Researcher: The target is a SecB-like preprotein translocase subunit from Porphyromonas catoniae. The site lies mostly on strands, with an adjoining helix and loop, and the binder is a nanobody.

Target: MSMTENARFQLEEYRFPRFTFDTTSLEDGELSIDFLPRGVFEGQRGLYRLSLEVRIGQGQYQVGKVECEASFHFSEEISLSSIPGYFYSNSIAIVFPYVRAFISLVTTQSQIPGIILPTLNLSGLGEKLKENTLELNGANNQPLPGCSQRE

Starting binder: QVQLVESGGGLVQAGDSLTLSCAASGRTDDIFVMGWFRQHPGKEREFVASILWFFDITYYADSVKGRFTISRDDVKNMVYLQMNSLKPEDTAVYYCAASTRYLGIDNAEYYDYWGQGTQVTVSS

Structure prediction before any mutation:
């Protein structure tokens, strides 16, 4: 019997590749903040890519949109069906402090008053992430010829 | 609803390059994937290339891999297909497609929105 850690995962990196804010029509009052999690899983590489998009609005007016991309590495090759259920909520919980810090920085520097962050429903967001996860075969997702990553 | 308009098709000679463009408008916020398909005379549409909107992940049919490059411009809400080393076999009507569903990327069944198509003709 092996007490294997095959389903162990860790955050490798995160970034904010795209964000927009437009406060030209912003009024006093409450803002709405919605989260859209999405995932791409390459099981043969043990690589899970999380996209957490934050939409900030007021009525029909979009105040801002922030995209966070994060990658998680599973220590061993696994299938999509073998991803532990707790991964989906935990991965969001791991990236959320960085998302909160980024939004706080931008809004503070932009003097956007009245932002009220909602209580994060990790269980619900985790379920949504699982529904919004697509497994891809890695062969078509490999770097273009002549590209290399070196540190 | 999402509206897609292709442009950039035309007549070229074998070995030439051509860039197709696809402008997306309407309710584009939930687009998961955009792609290009082509239809040869008398045949069904076949997959050419696709790009996920949220990771810049691209996917290509084997017949075009290494010759075609799909890309996007978030500011202009545009998707491009750069076609290099064109062959007479690439002659087809090229369609831009988009989907908001998480079903897959390489089959026409996964795509909900389609453009009108643009003709590409490659003469020998």
């Amino acid at each position: 019997m092996s007490m294997t850690e095959n389903a162990r995962f860790q955050l490798e990196e995160y970034r904010f590749p795209r964000f927009t804010f437009d406060t030209t029509s912003l009024e006093d009052g409450e803002l709405s903040i919605d989260f859209l999690p999405r995932g791409v899983f390459e099981g043969q590489r043990g690589l899970y890519r999380l996209s957490l998009e934050v939409r900030i609005g007021q009525g029909q007016y979009q105040v801002g949109k922030v995209e966070c991309e994060a990658s998680f590495h599973f220590s061993e090759e696994i299938s999509l069906s073998s991803i532990p259920g707790y991964f989906y909520s935990n991965s969001i919980a791991i990236v959320f402090p960085y998302v909160r810090a980024f939004i706080s920085l931008v809004t503070t520097q932009s003097q956007i008053p009245g932002i009220i962050l909602p209580t994060l429903n990790l269980s619900g967001l985790g379920e949504k992430l699982k529904e919004n996860t697509l497994e891809l075969n890695g062969a078509n997702n490999q770097p273009l010829p002549g590209c290399s990553q070196r540190e | 609803q999402v509206q897609l308009v292709e442009s950039g098709g035309g007549l070229v000679q074998a070995g030439d390059s051509l860039t197709l463009s696809c402008a997306a408008s309407g309710r584009t916020d939930d687009i998961f994937v955009m792609g290009w398909f082509r239809q040869h005379p008398g045949k069904e549409r076949e997959f050419v290339a696709s790009i996920l909107w949220f990771f810049d992940i691209t996917y290509y049919a084997d017949s075009v891999k290494g010759r075609f490059t799909i890309s996007r411009d978030d500011v202009k809400n545009m998707v491009y297909l750069q076609m290099n080393s064109l062959k007479p076999e690439d002659t087809a009507v090229y369609y831009c497609a988009a989907s908001t569903r998480y079903l897959g990327i390489d089959n026409a069944e996964y795509y909900d929105y389609w453009g009108q198509g643009t003709q590409v003709t490659v003469s020998s």

How do they meet?

Modeller: All structures and binding outcomes here are computed predictions, not measurements. Numbering is sequential along each chain, without an antibody scheme. The binder's CDR1 reaches target Arg55, CDR2 covers target Val40 and Arg49, and CDR3 meets target Arg38 and Asn132. Each trial modifies the best design so far, the parent.

Researcher: Should binder Phe55 to Glu with Tyr102 to Val bind worse than the parent?

Modeller: Yes, it is predicted to. In CDR2, Glu55 forms a salt bridge with target Arg49, but loses target Val40, Leu50 and Ser51 and sits near the like-charged Glu69. In CDR3, Val102 loses the hydrogen bond to target Arg38, and the binder shifts.

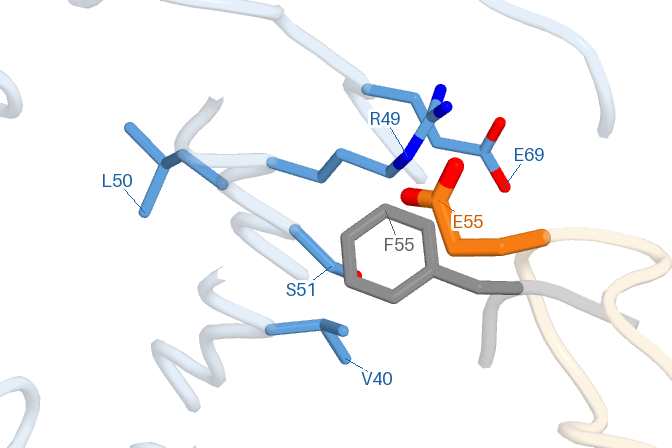
Phe55 to Glu, with the old side chain gray, the new one orange, and target residues including Val40, Arg49 and Glu69 blue. Dashes in these pictures mark polar contacts in a single prediction; the discussion ignores those that don't recur across predictions.

Researcher: What is the expected effect of Ile105 to Ala?

Modeller: It is expected to diminish binding greatly. This CDR3 isoleucine only grazes target Leu134, yet the alanine variant cannot be placed confidently. So small a contact does not explain the loss.

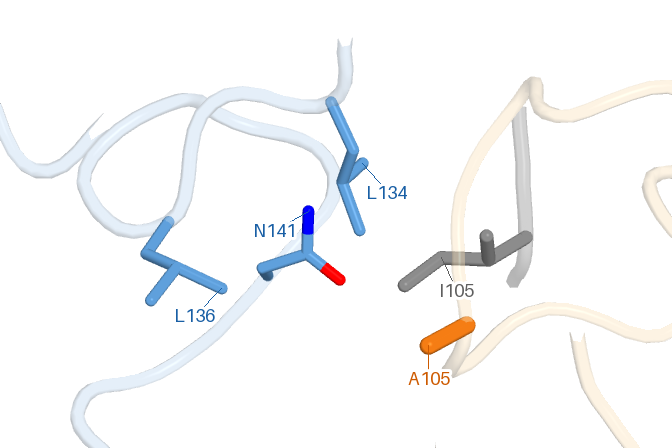
Ile105 to Ala, with target Leu134, Leu136 and Asn141.

Researcher: Is Ile57 to Tyr an improvement?

Modeller: Yes, a predicted improvement, and it is carried forward. In CDR2, isoleucine rests against target Arg49 and Leu136. Tyrosine lies against target Val40, Glu42 and Arg49 and hydrogen-bonds to the latter two. A ring with a hydroxyl probably suits this partly nonpolar, partly charged patch.

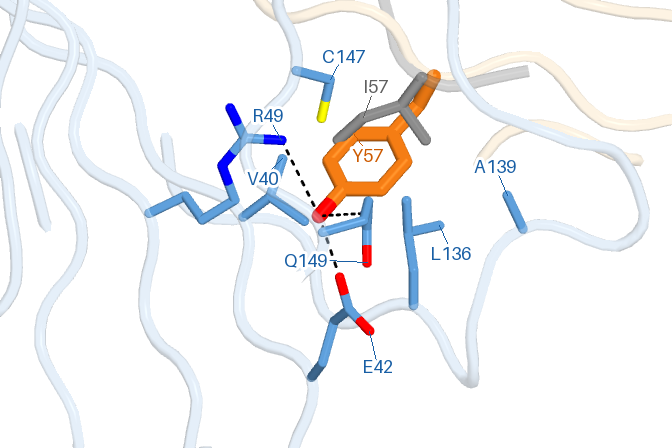
Ile57 to Tyr, with target Val40, Glu42, Arg49 and Leu136.

Researcher: True or false: Phe55 to Ile with Leu103 to Thr would outperform the parent.

Modeller: False, it is predicted to underperform. Ile55 keeps target Arg49 and Glu69 but loses Val40, Leu50 and Ser51. CDR3 position 103 brushes target Leu134 either way. Lost packing is a plausible cause, though neither substitution is isolated.

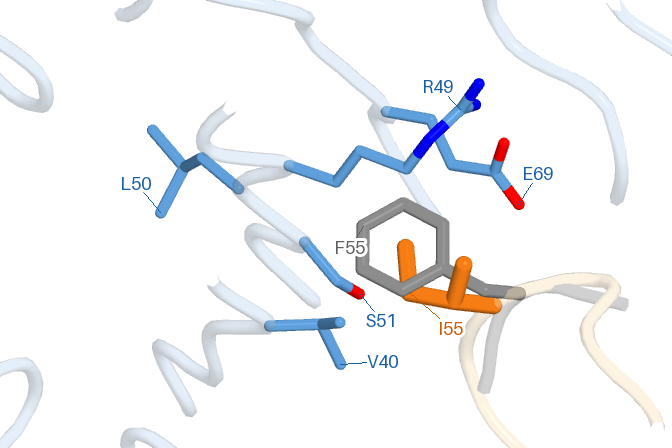
Phe55 to Ile, with target Val40, Arg49 and Ser51.

Researcher: Is Tyr102 to Arg expected to enhance or reduce affinity?

Modeller: It is expected to reduce it sharply. Arginine keeps target Asn132 but loses Arg38, and the binder moves. Repulsion between the two arginines may contribute.

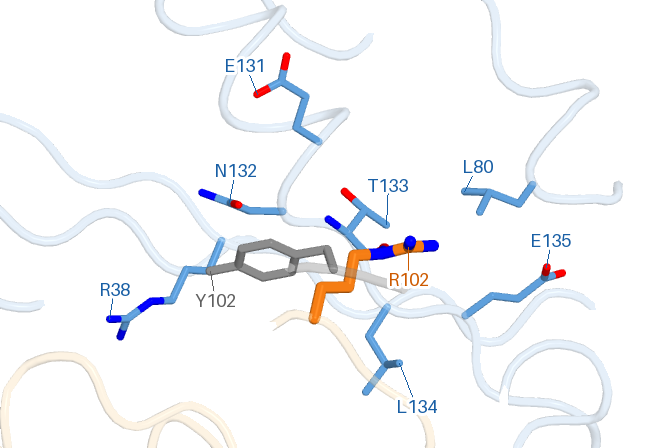
Tyr102 to Arg, with target Arg38, Asn132 and Leu134.

Researcher: Should Phe32 to Met bind worse than the parent?

Modeller: Yes, far worse in the prediction. This CDR1 ring has only marginal contact with target Leu134, but methionine leaves no reliable binding arrangement. The contacts don't explain it; perhaps a ring supports the loop.

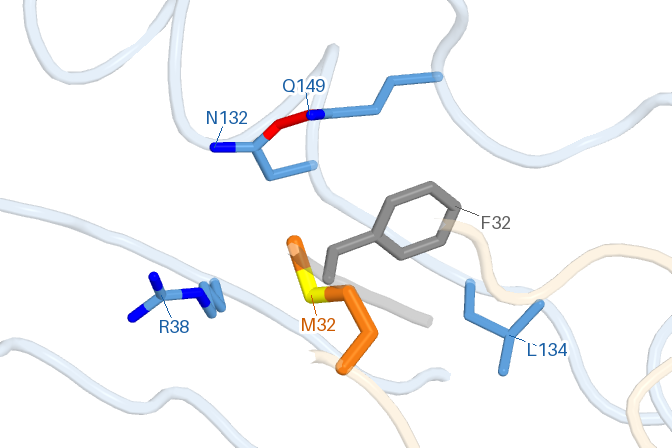
Phe32 to Met, with target Arg38, Asn132 and Leu134.

Researcher: What should Tyr57 to Ile with Tyr102 to Phe do to binding?

Modeller: They are expected to diminish it. Restoring Ile57 removes the hydrogen bonds to target Glu42 and Arg49, while Phe102 exchanges target Arg38 for Leu134. The result fits the earlier gain from Tyr57.

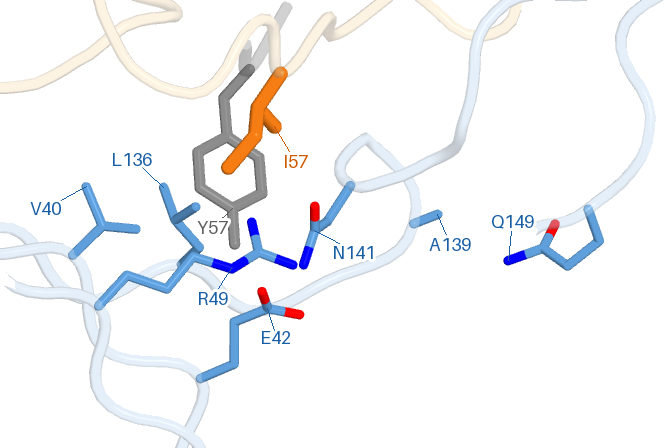
Tyr57 to Ile, with target Val40, Glu42 and Arg49.

Researcher: Does Phe55 to Leu with Tyr102 to Phe improve on the parent?

Modeller: Yes, predicted binding improves, and both are kept. Unlike isoleucine, Leu55 retains target Val40 and Ser51, and it adds a backbone hydrogen bond with target Glu69. Phe102 again trades target Arg38 for Leu134, a reasonable partner for a nonpolar ring. Neither substitution can take sole credit.

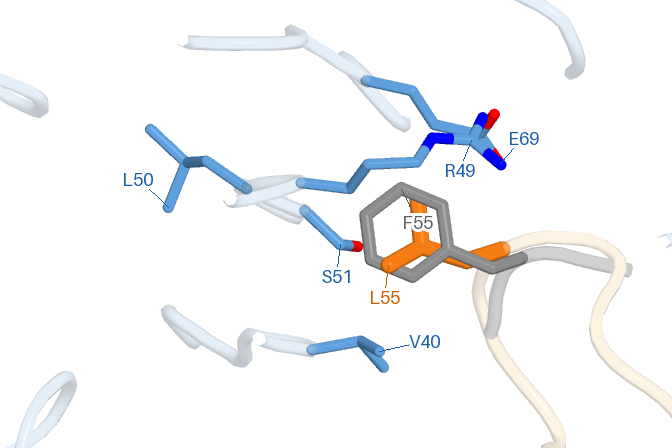
Phe55 to Leu, with target Val40, Ser51 and Glu69.

Researcher: True or false: Asp56 to Pro would outperform the parent.

Modeller: False, it is modelled to underperform. Proline removes a CDR2 negative charge near target Glu69 but only skims target Arg49. The binder shifts, and its Tyr59 loses a hydrogen bond to target Asn140. Proline's rigidity may disturb the loop.

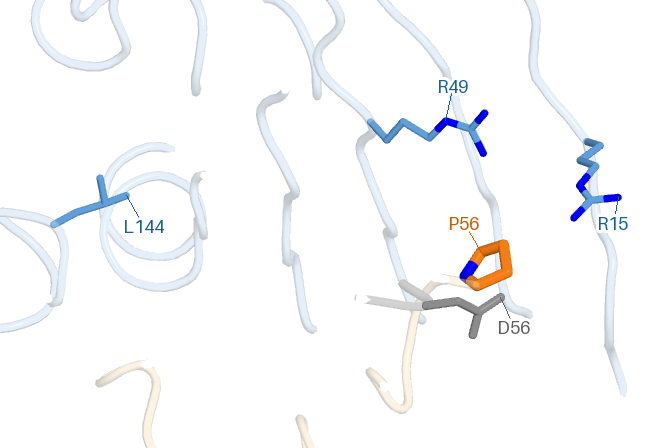
Asp56 to Pro, with target Arg15, Arg49 and Leu144.

Researcher: Would Asp56 to Pro with Tyr59 to Leu enhance or reduce affinity?

Modeller: Neither is expected, so the parent stays. Pro56 again makes little contact. In CDR2, Leu59 keeps tyrosine's packing against target Asn140 and Asn141 without the hydrogen bond. It appears to offset proline's cost, though the contacts don't show how.

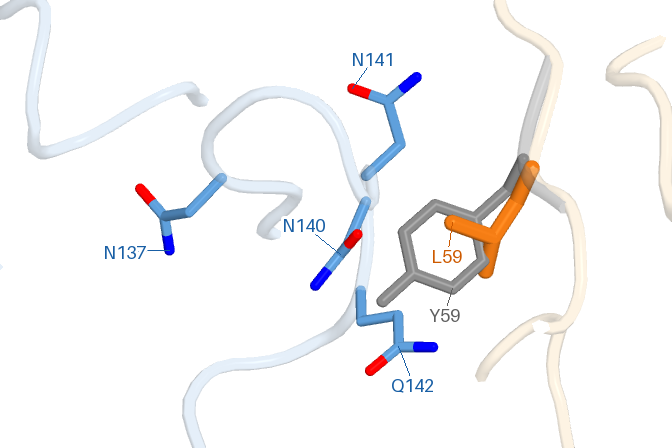
Tyr59 to Leu, with target Asn140 and Asn141.

Researcher: Should Phe32 to His with Asp56 to Pro bind worse?

Modeller: No, predicted binding is about the same, and the parent stays. Where Phe32 has no lasting contact, histidine lies against target Arg38 and hydrogen-bonds to it. That may compensate for Pro56, which merely brushes target Arg49 and Glu69.

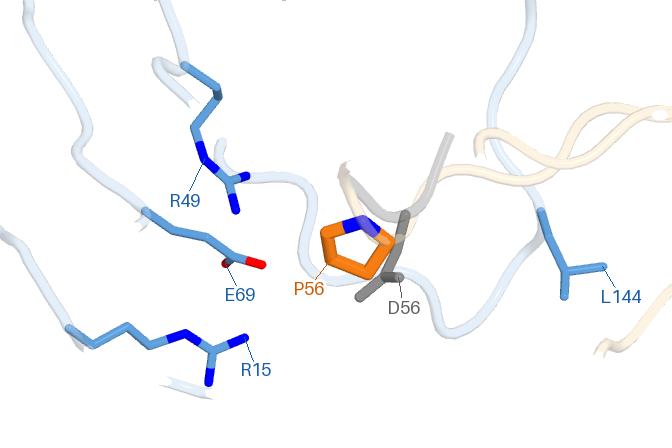
Asp56 to Pro, with target Arg15, Arg49 and Glu69.

Researcher: What effect is expected from Phe32 to Glu with Leu52 to Phe?

Modeller: Weaker binding is expected. Glu32 gains a salt bridge to target Arg38, and CDR2 position 52 extends from target Leu134 to Val40 and Leu136 as well. However, binder Phe54 loses target Gly39, Val40 and Ser51, which may outweigh those gains.

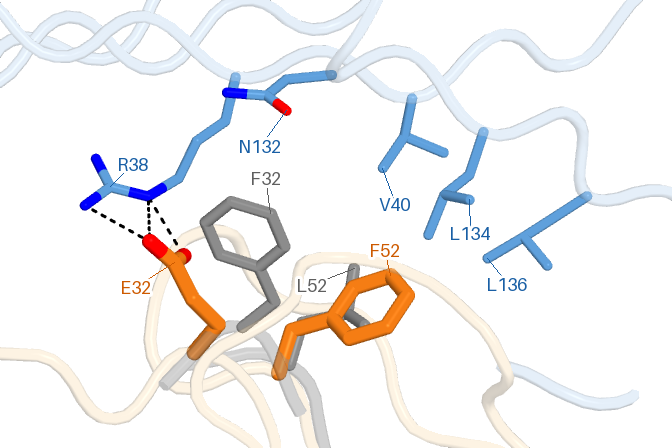
Leu52 to Phe and Phe32 to Glu, with target Arg38, Val40 and Leu134.

Researcher: Is Tyr59 to Gln an improvement?

Modeller: No, a predicted step backward. Tyrosine contacts target Asn140 and Asn141, whereas glutamine hardly reaches Asn140, and binder Tyr60 loses its backbone hydrogen bond there. Given the leucine result, packing may matter more here than polarity.

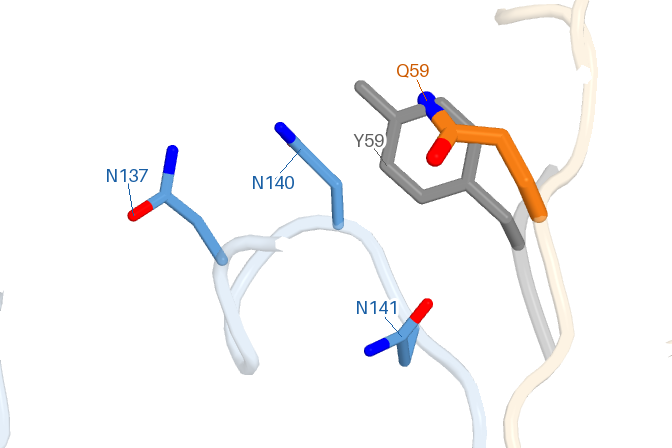
Tyr59 to Gln, with target Asn137, Asn140 and Asn141.

Researcher: True or false: Val33 to Ile would outperform the parent.

Modeller: False, it is computed to underperform. Neither side chain at this CDR1 position holds a target contact, but the binder shifts and its Tyr59 and Tyr60 lose their hydrogen bonds with target Asn140. The extra bulk probably acts indirectly.

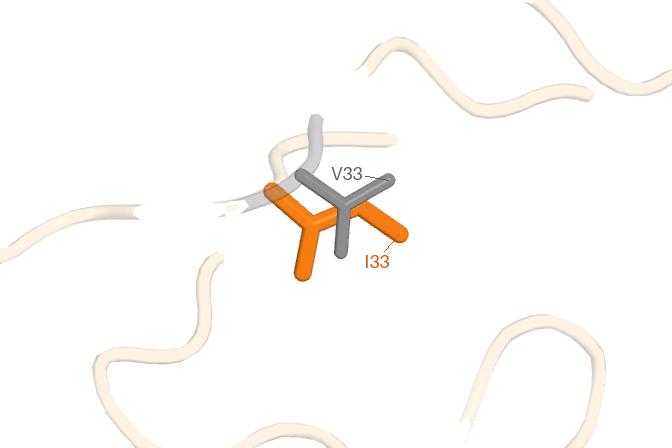
Val33 to Ile, with no target residue near enough to draw.

Researcher: Is Phe32 to Glu with Leu55 to Phe affinity-enhancing or affinity-reducing?

Modeller: It is expected to be strongly reducing. Glu32 again pairs with target Arg38, while Phe55 gains Arg38 but loses target Glu69. The binder moves, and its Phe54 loses target Gly39, Val40 and Ser51. Both Glu32 variants share that loss, which casts suspicion on glutamate without isolating it.

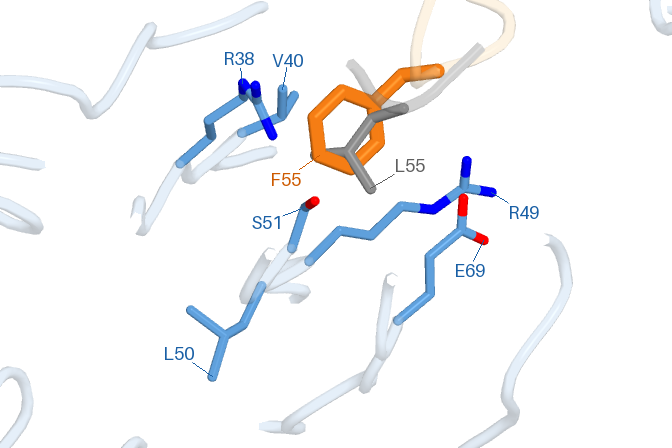
Leu55 to Phe, with target Arg38, Val40 and Glu69.

Researcher: Should Phe32 to His with Trp53 to Arg bind worse?

Modeller: No, it is predicted to bind better, and both are kept. Neither old residue has a persistent target contact. His32 meets target Arg38 with packing and a hydrogen bond, while Arg53 in CDR2 only grazes it. Histidine's polar ring may suit that arginine, but credit cannot be divided. The gain comes despite binder Asp30 and Asp74 losing salt bridges.

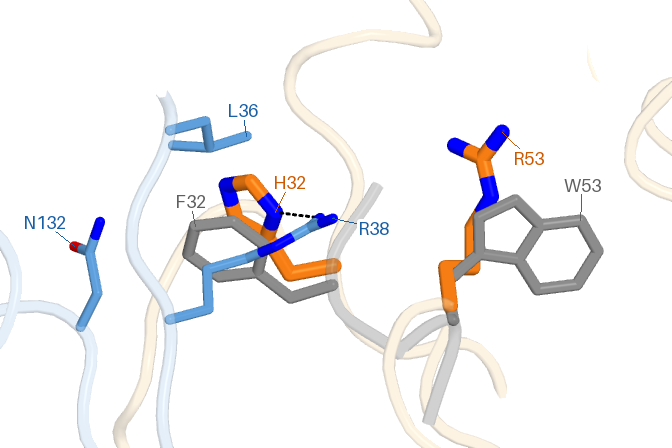
Phe32 to His and Trp53 to Arg, with target Leu36, Arg38 and Asn132.

Researcher: What is the expected effect of Asp56 to Pro on this parent?

Modeller: Binding is expected to fall greatly. Here Asp56 forms salt bridges with target Arg15 and Arg18. Proline replaces them with glancing contacts, and the binder shifts. Those bridges may explain why the cost exceeds that on the earlier parent.

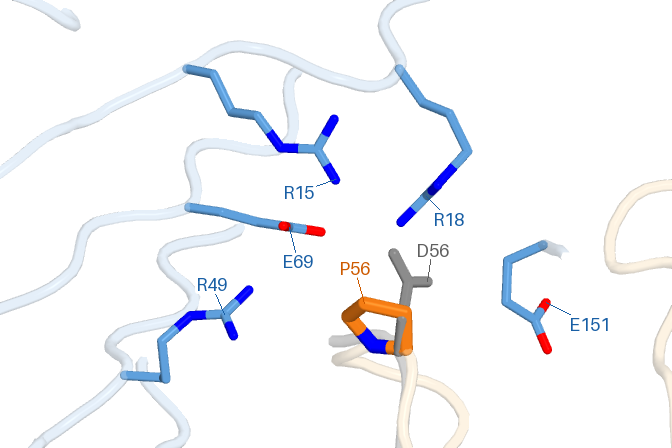
Asp56 to Pro, with target Arg15, Arg18 and Glu69.

Researcher: Which design is best overall?

Modeller: The one carrying Phe32 to His, Trp53 to Arg, Phe55 to Leu, Ile57 to Tyr and Tyr102 to Phe. It is predicted to bind far better than the start, with a confidently modelled interface.

Final binder: QVQLVESGGGLVQAGDSLTLSCAASGRTDDIHVMGWFRQHPGKEREFVASILRFLDYTYYADSVKGRFTISRDDVKNMVYLQMNSLKPEDTAVYYCAASTRFLGIDNAEYYDYWGQGTQVTVSS

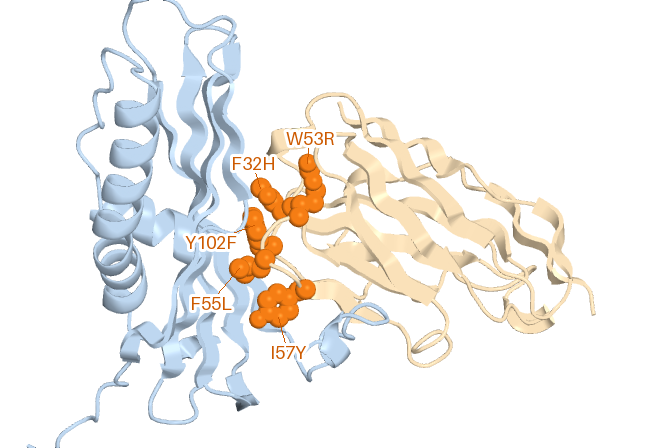
The final complex, with the target pale blue, the binder pale orange and the changed side chains as orange spheres.

Researcher: What does this target want from a binder?

Modeller: The predictions favor an interface centered on CDR2. Binder Phe54 and Leu55 supply nonpolar packing around target Val40 and Ser51, and Tyr57 adds a ring that hydrogen-bonds to target Glu42. Acidic Asp56 pairs with target Arg15 and Arg18, while position 59 needs a side chain that packs against target Asn140. From the other loops, a polar ring at 32 meets target Arg38, and a nonpolar ring at 102 covers target Arg38, Asn132 and Leu134.

In the binder, they disfavor Met32, Ile33, Pro56, Gln59, Arg102 and Ala105, and, less certainly because they appear only in paired substitutions, Glu32, Glu55 and Ile55. They also suggest avoiding new salt bridges that cost central packing, and treating residues with little target contact cautiously.